The target is an Imm1 family immunity protein from Streptomycetaceae: MAAYYRNEHGESPVALRSPADVDNLIDELLGDRSENVAVLHSLERPLMPAGVPDHELMVGADGGLRGGVLAFMDDGNFVSLGPGGGRGEVIYSIMGNVAEFPERSEIPIMLVRQAVKQFLSSAGKRPACIEWQVPEIW

The starting binder is a nanobody: EVQLVESGGGVVQPGRSLRLSCAASGFTGRIHRDHWVRQAPGKGLEWIGNIFLAPLTHYNPSLKSLVTISRDDSTNTLYLQMNSLRAEDTAIYYCARSYGVRGSDIYWGKGTLVTVSS

Backbone model:
């Protein structure tokens, strides 16, 4: 799969091929709170017209929280669903952009890793190992 | 209420450049795709391109060399830069915001008219 999480990746994405590559990506995101989100595309899904990907998976990781967020987008929008009582502002960063996620979107980092590995092994299907919410406007 | 408002249209001479703006208001969250779309008189809609998260952009291949899409998150404003304008670029230009990759959840602006004429 292709990963975009630094400005230089807009032209040349990082290739991820194995579960170890997923763990390395998540470790990099955990280590840099200023750039802690990646956009992922499966290269095994057909492109829409004009060469546009038909899906995206966003993954965020917060080293202070030891947790993260997922957003899966194809025909709909899905965001990870974690336990109640989480923080009110769910703010991450990607390539100089603020990435704000819905309340209760944060899940333990072990589930983040498992979900991204499942996305890799399923060739770009929405991970089933976590719970999802469908935000109305996000 | 969510709103998209285009501005910067008008009459421009052939060969000139023009920058259109699209101000977004009332939207919550920051993960979305913004699009520019145009409709020439008597024609169907023509997709110009989109922006997801800068620098992640996609363009209609026939227009790629003539246009640039950018976004300023601090002002929640989308831009379309058009260069070397021709008479066939005369159209109503719309901005749109989508939340899915395929567009069942699209919000549209009202459009701004660009006329390329001497």
């Amino acid at each position: 799969m292709a990963a975009y999480y630094r400005n230089e990746h807009g032209e040349s994405p990082v290739a991820l091929r194995s579960p170890a590559d997923v763990d390395n990506l998540i470790d990099e995101l955990l280590g840099d709170r200023s750039e802690n989100v990646a956009v992922l595309h499966s290269l095994e899904r057909p492109l829409m017209p004009a060469g546009v990907p038909d899906h995206e998976l966003m993954v965020g990781a917060d080293g202070g929280l030891r947790g993260g967020v997922l957003a899966f987008m194809d025909d709909g929008n899905f965001v990870s669903l974690g336990p109640g009582g989480g923080r009110g502002e769910v703010i991450y960063s990607i390539m100089g952009n603020v990435a704000e996620f819905p309340e209760r979107s944060e899940i333990p980092i072990m589930l983040v890793r498992q979900a991204v590995k499942q996305f890799l092994s399923s060739a770009g299907k929405r991970p089933a190992c976590i719970e999802w919410q469908v935000p109305e406007i996000w | 209420e969510v709103q998209l408002v285009e501005s910067g249209g008008g009459v421009v001479q052939p060969g000139r450049s023009l920058r259109l703006s699209c101000a977004a208001s009332g939207f919550t969250g920051r993960i979305h795709r913004d699009h520019w779309v145009r409709q020439a008189p008597g024609k169907g809609l023509e997709w110009i391109g989109n922006i997801f998260l800068a620098p992640l952009t996609h363009y209609n291949p026939s227009l790629k060399s003539l246009v640039t899409i950018s976004r300023d998150d601090s002002t929640n404003t989308l831009y379309l830069q058009m260069n070397s304008l021709r008479a066939e670029d005369t159209a109503i230009y719309y901005c749109a915001r989508s939340y899915g990759v395929r567009g069942s959840d699209i919000y549209w602006g009202k459009g701004t008219l660009v006329t390329v004429s001497s």

Residues are numbered sequentially along each chain, not by an antibody scheme. All structures and changes in binding described here are computed predictions, not measurements.

The site spans several target strands and their neighbouring loops. The binder's CDR1 lies against target M58, A99 and W138, while CDR2 covers target V39, E56, I94 and M95. CDR3 pairs its backbone with that of target D74, and framework residues W47 and P61 rest on the target loop around A50. Each variant is compared with its parent, the best design at that point.

The first variant combines R30K in CDR1 with R102S in CDR3. In the parent, R30 touches target V98, and R102 touches target M48 and shares a backbone hydrogen bond with D74. The pair is predicted to bind more weakly and is dropped. The variant cannot be placed reliably on the target, so contacts offer no explanation, and neither replacement can be blamed alone.

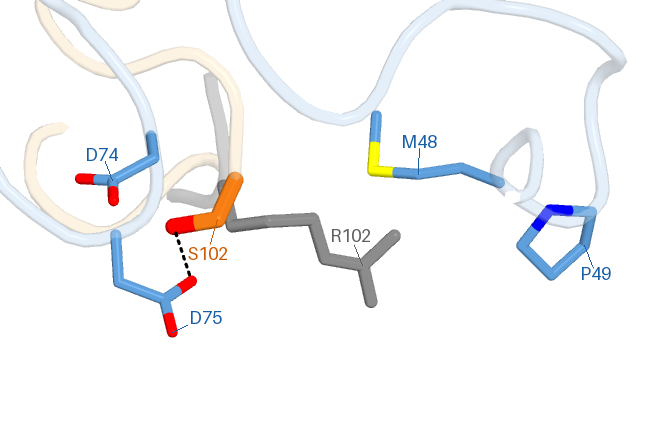
Binder R102S near target M48, D74 and D75, with the old side chain gray, the new one orange and target residues blue. These views use one predicted model apiece and draw its polar contacts as dashes; the description keeps to bonds found in a majority of the models.

P55S replaces a CDR2 proline that rests on target M95. Predicted binding is essentially unchanged, and proline stays. Serine only grazes target N7, G10 and M95, while contacts elsewhere are both gained and lost, perhaps cancelling out.

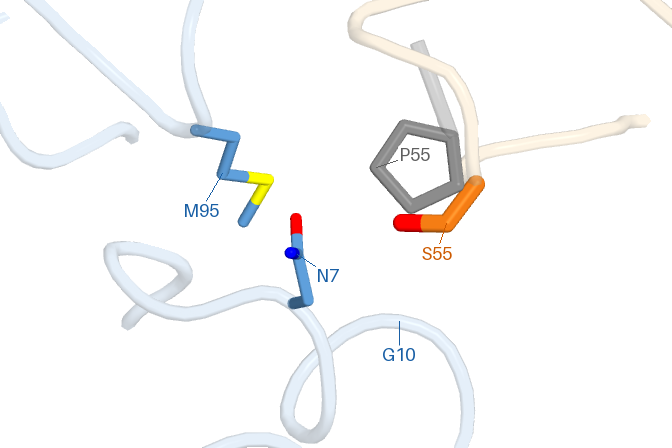
Binder P55S beside target N7, G10 and M95.

I31F in CDR1 comes together with G100S in CDR3. I31 sits against target M58, A99 and W138, whereas G100 hardly reaches target D74 and N77. The result is a predicted gain, and both replacements enter the parent. Phenylalanine keeps the isoleucine's partners and adds target E100 and F101, while serine meets target D75. Fuller packing at either position could be responsible.

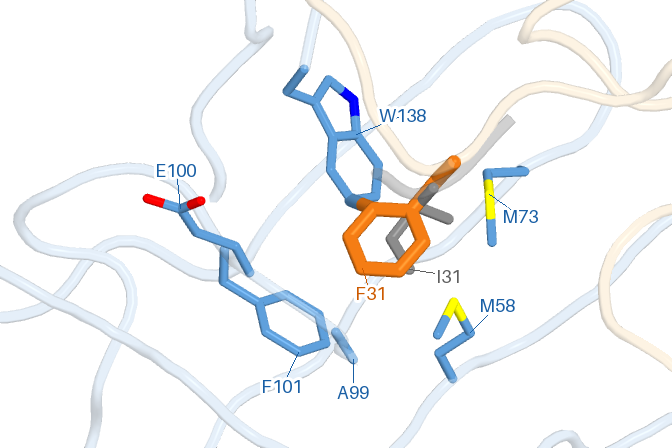
Binder I31F among target M58, A99, E100, F101 and W138.

The next variant pairs R33L in CDR1 with V101R in CDR3. R33 forms a salt bridge with target E56, and V101 lies against target D54, H55, E56, M73 and D74. The variant performs like its parent in silico and is not kept. L33 touches target M73, and R101 takes over the bridge to E56. One arginine seems to substitute for the other from a different loop.

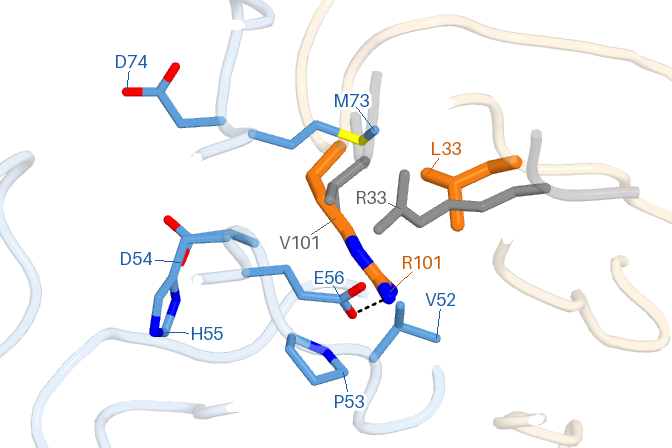
Binder R33L and V101R around target D54, H55, E56, M73 and D74.

R33Y changes only the arginine that bridges to target E56. Little change in binding is predicted, so R33 remains. Tyrosine contacts the same glutamate and hydrogen-bonds to it, suggesting that a neutral donor can stand in for the positive charge.

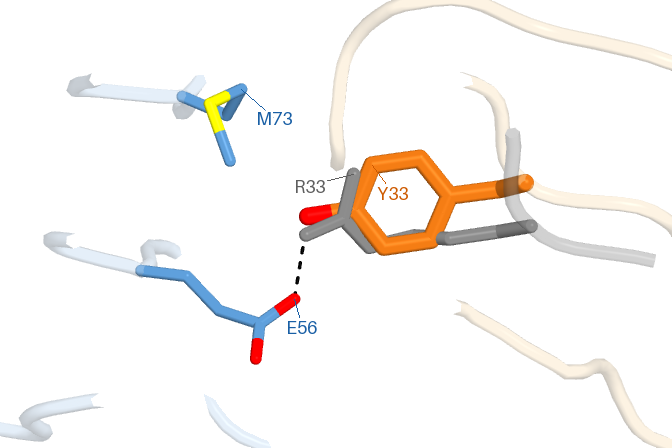
Binder R33Y with target E56 and M73.

In CDR3, Y99H replaces a tyrosine that leans on target I137. There is no clear predicted gain or loss, and the parent stands. Histidine hydrogen-bonds to target N77 and touches W138, apparently an even exchange of contacts.

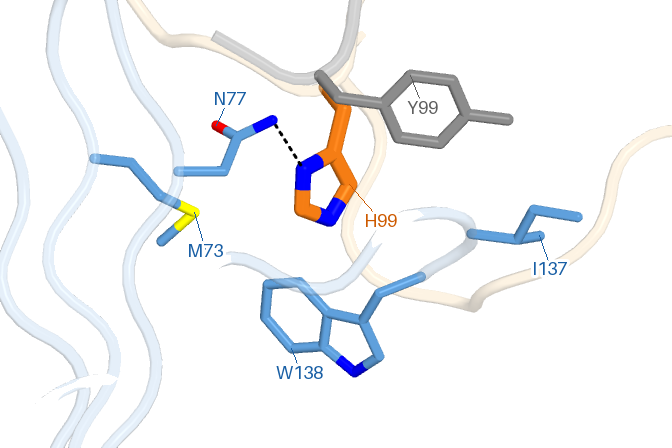
Binder Y99H near target N77, I137 and W138.

G29F puts a ring on a CDR1 glycine that only brushes target I137 and W138. The complex is predicted to be about as stable as before, and glycine is retained. Phenylalanine reaches target P135 and W138, but binder S104 loses its hydrogen bond to the target D75 backbone. Added packing in one place may be offset in another.

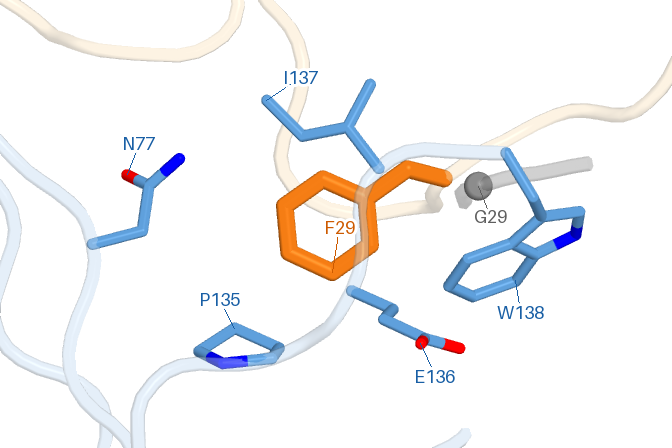
Binder G29F beside target P135, I137 and W138.

V101Y enlarges the valine that lies against target D54 to E56, M73 and D74. Predicted binding stays level, and valine stays too. Tyrosine preserves the backbone bond to target D74 and extends to M48, V52 and P53, while binder L53 and A54 lose their hold on target N97. Those losses may balance the wider reach.

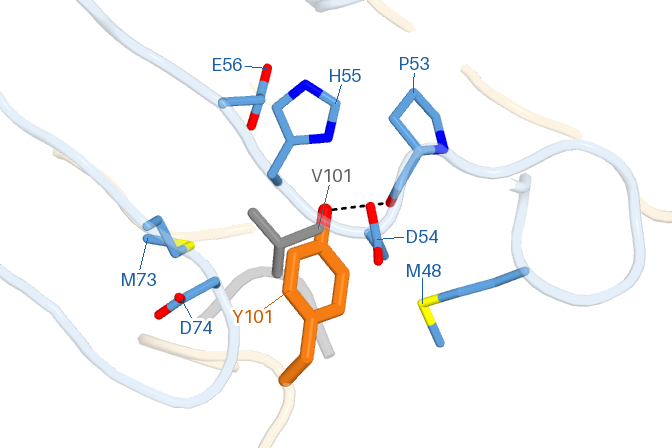
Binder V101Y among target M48, P53, D54, H55, M73 and D74.

F31S removes the ring that contacts target M58, A99, E100, F101 and W138. The variant roughly matches the parent in silico and is not adopted. Serine retains only target W138, so the contacts do not explain the outcome. The ring appears dispensable in this parent, a reason not to credit the earlier paired gain to I31F alone.

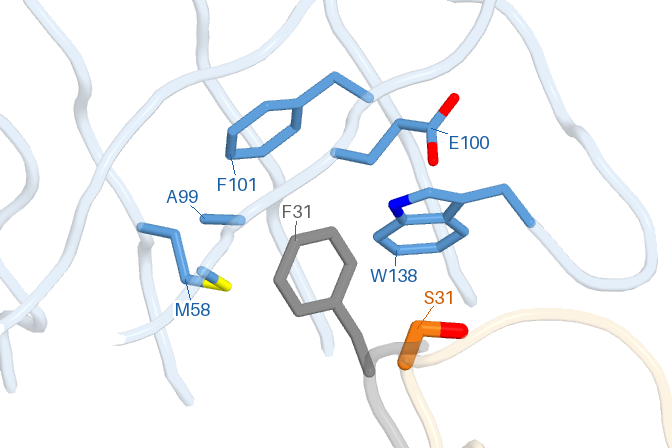
Binder F31S with target M58, A99, E100, F101 and W138.

R102S now appears by itself. In this parent, R102 forms salt bridges with target D54 and D75 and touches M48, but also sits near the positive charge of target R45. The replacement has little predicted effect, and arginine is kept. Serine maintains the backbone bond to target D74 and hydrogen-bonds to D75. That bond, with relief from charge repulsion, may compensate for the missing bridges here.

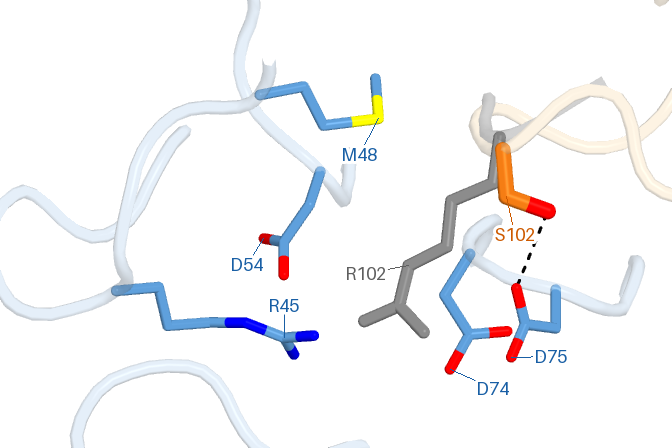
Binder R102S near target R45, M48, D54, D74 and D75.

F52Y adds a hydroxyl to a CDR2 ring that rests on target E56 and M58. This variant is predicted to bind far more tightly and becomes the parent. Tyrosine still lies against target E56 and now hydrogen-bonds to it, and binder Y99 regains a backbone hydrogen bond to target N77. The likely advantage is a donor delivered to the carboxylate by a ring already in position. A charged group covered by an interface loses water, so it generally benefits from a polar partner.

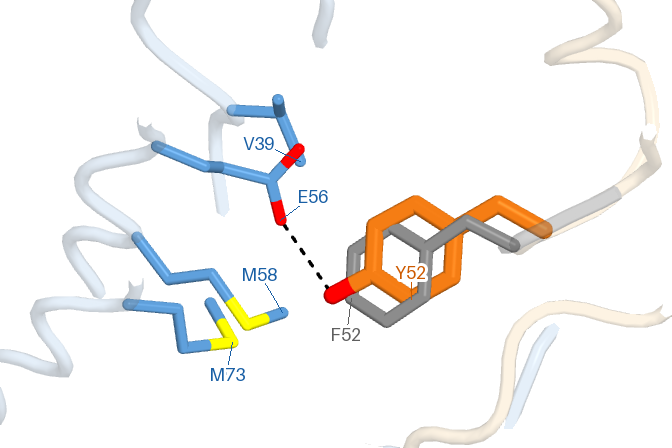
Binder F52Y beside target V39, E56, M58 and M73.

P55S is made again in the new parent, where proline touches target N7 and M95. A large predicted loss follows, and proline is retained. Serine makes only glancing contact with target G10 and M95, and binder L53 separates from target N97. Since the same replacement was neutral earlier, proline's packing and rigidity may matter more once Y52 anchors the loop.

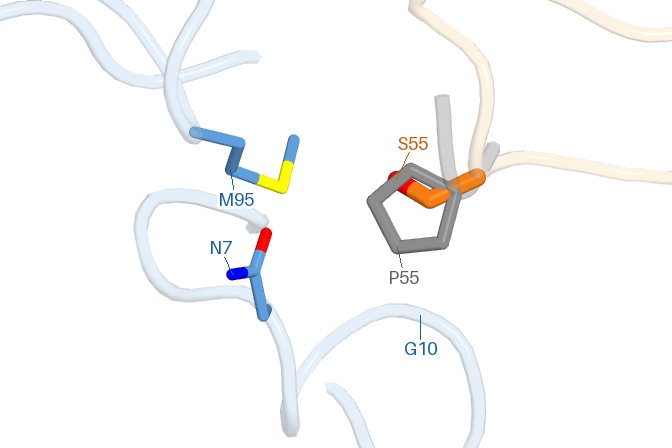
Binder P55S with target N7, G10 and M95.

R102M puts an uncharged chain in place of the arginine bridging target D54 and D75. It is predicted to impair binding greatly and is discarded. Methionine still touches both aspartates and keeps the backbone bond to target D74, but forms no salt bridge. Serine, tolerated in an earlier parent, could hydrogen-bond to target D75, so this acidic patch may need a polar partner more than a charge. The change of parent could also contribute.

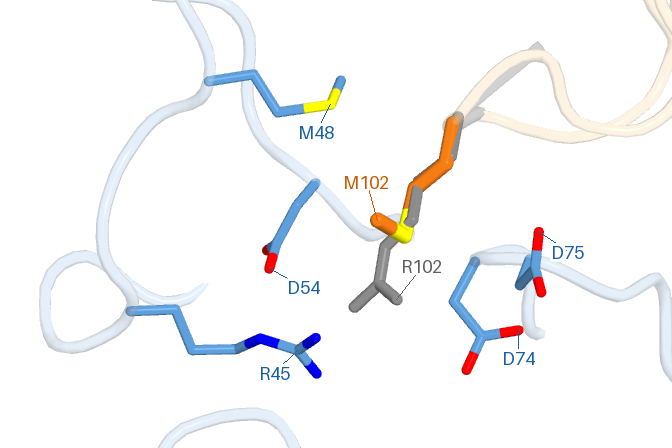
Binder R102M near target R45, D54, D74 and D75.

Y99R replaces a tyrosine that now lies on target W138 and makes a backbone hydrogen bond to N77. The variant underperforms in silico, leaving Y99 in place. Arginine keeps that bond and adds one to the target E136 backbone, but gives up the contact with W138. Histidine touched this tryptophan and was tolerated, which suggests that a ring suits the position.

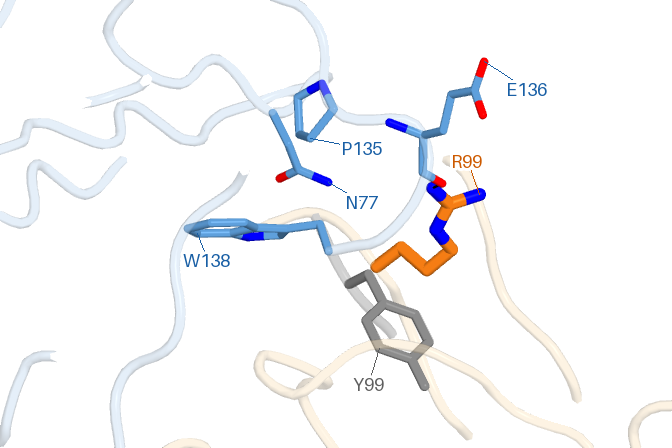
Binder Y99R beside target N77, E136 and W138.

In CDR2, H58Y changes a histidine that rests on target V52 and P53. It is predicted to destabilize the complex and is not carried forward. Tyrosine adds contact with target G51, but backbone hydrogen bonds disappear between binder F31 and target W138 and between binder Y99 and target N77. Accommodating it may shift the binder unfavorably.

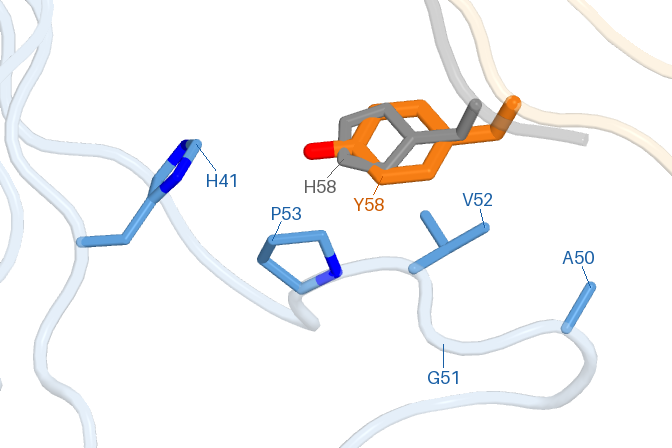
Binder H58Y near target H41, G51, V52 and P53.

H58W replaces the same histidine against target V52 and P53. This replacement is predicted to improve binding and joins the parent. Tryptophan keeps both partners and reaches target H41, with no contacts lost elsewhere. Because tyrosine is also larger than histidine, the shape of the fused rings probably matters more than size alone.

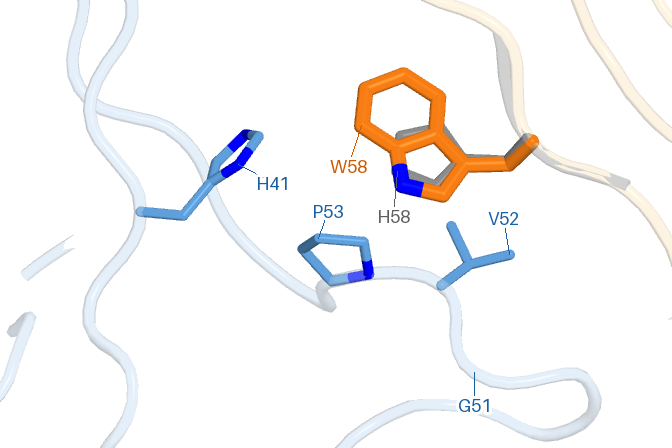
Binder H58W with target H41, G51, V52 and P53.

L56K in CDR2 is combined with S104I in CDR3. L56 nestles against target Y4, V39 and M95, and S104 hydrogen-bonds to the target D75 backbone. The variant is predicted to bind far more weakly and is set aside. No dependable bound structure emerges, so its contacts are unknown. A charge in a hydrophobic patch or the loss of a hydroxyl could each be costly, but their effects cannot be separated.

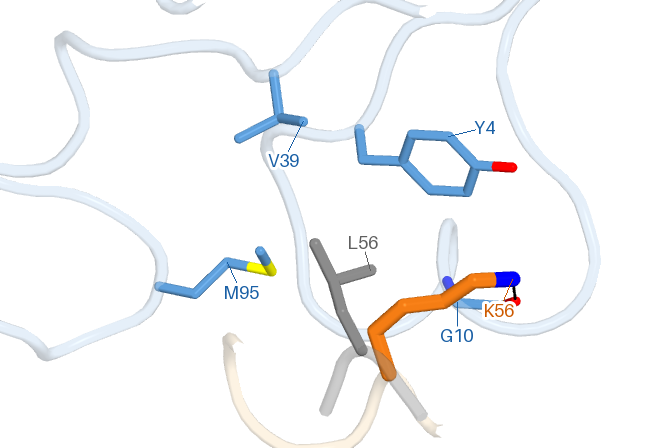
Binder L56K among target Y4, G10, V39 and M95.

The best design carries I31F, F52Y, H58W and G100S: EVQLVESGGGVVQPGRSLRLSCAASGFTGRFHRDHWVRQAPGKGLEWIGNIYLAPLTWYNPSLKSLVTISRDDSTNTLYLQMNSLRAEDTAIYYCARSYSVRGSDIYWGKGTLVTVSS

It is predicted to bind far more tightly than the starting nanobody, although confidence in its modelled interface is only moderate.

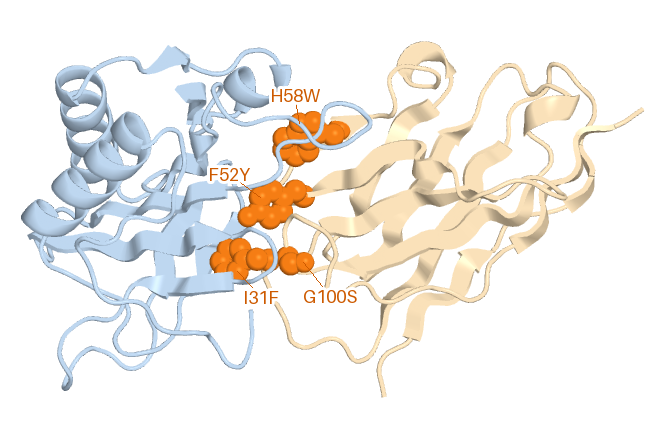
The whole final complex, with the target pale blue, the binder pale orange and the side chains that differ from the start as orange spheres.

Against this target, the predictions favor hydrogen-bond donors facing the acidic residues, with rings and hydrophobic side chains packed around them. The clearest preferences are tyrosine at binder position 52, bonding to target E56 alongside binder R33, and tryptophan at position 58, spanning target H41, V52 and P53. In CDR3, binder V101 and R102 pair through their backbones with target D74, and the predictions favor a polar side chain at position 102 and a ring at position 99. Binder F31 and S100 are supported only as a pair, and larger rings at positions 29 and 101 bring no predicted benefit.

With binder Y52 present, the predictions favor keeping P55 and avoiding methionine at 102, arginine at 99, tyrosine at 58 and the combination of L56K with S104I. A replacement that looks harmless in one parent is worth checking again whenever the parent changes.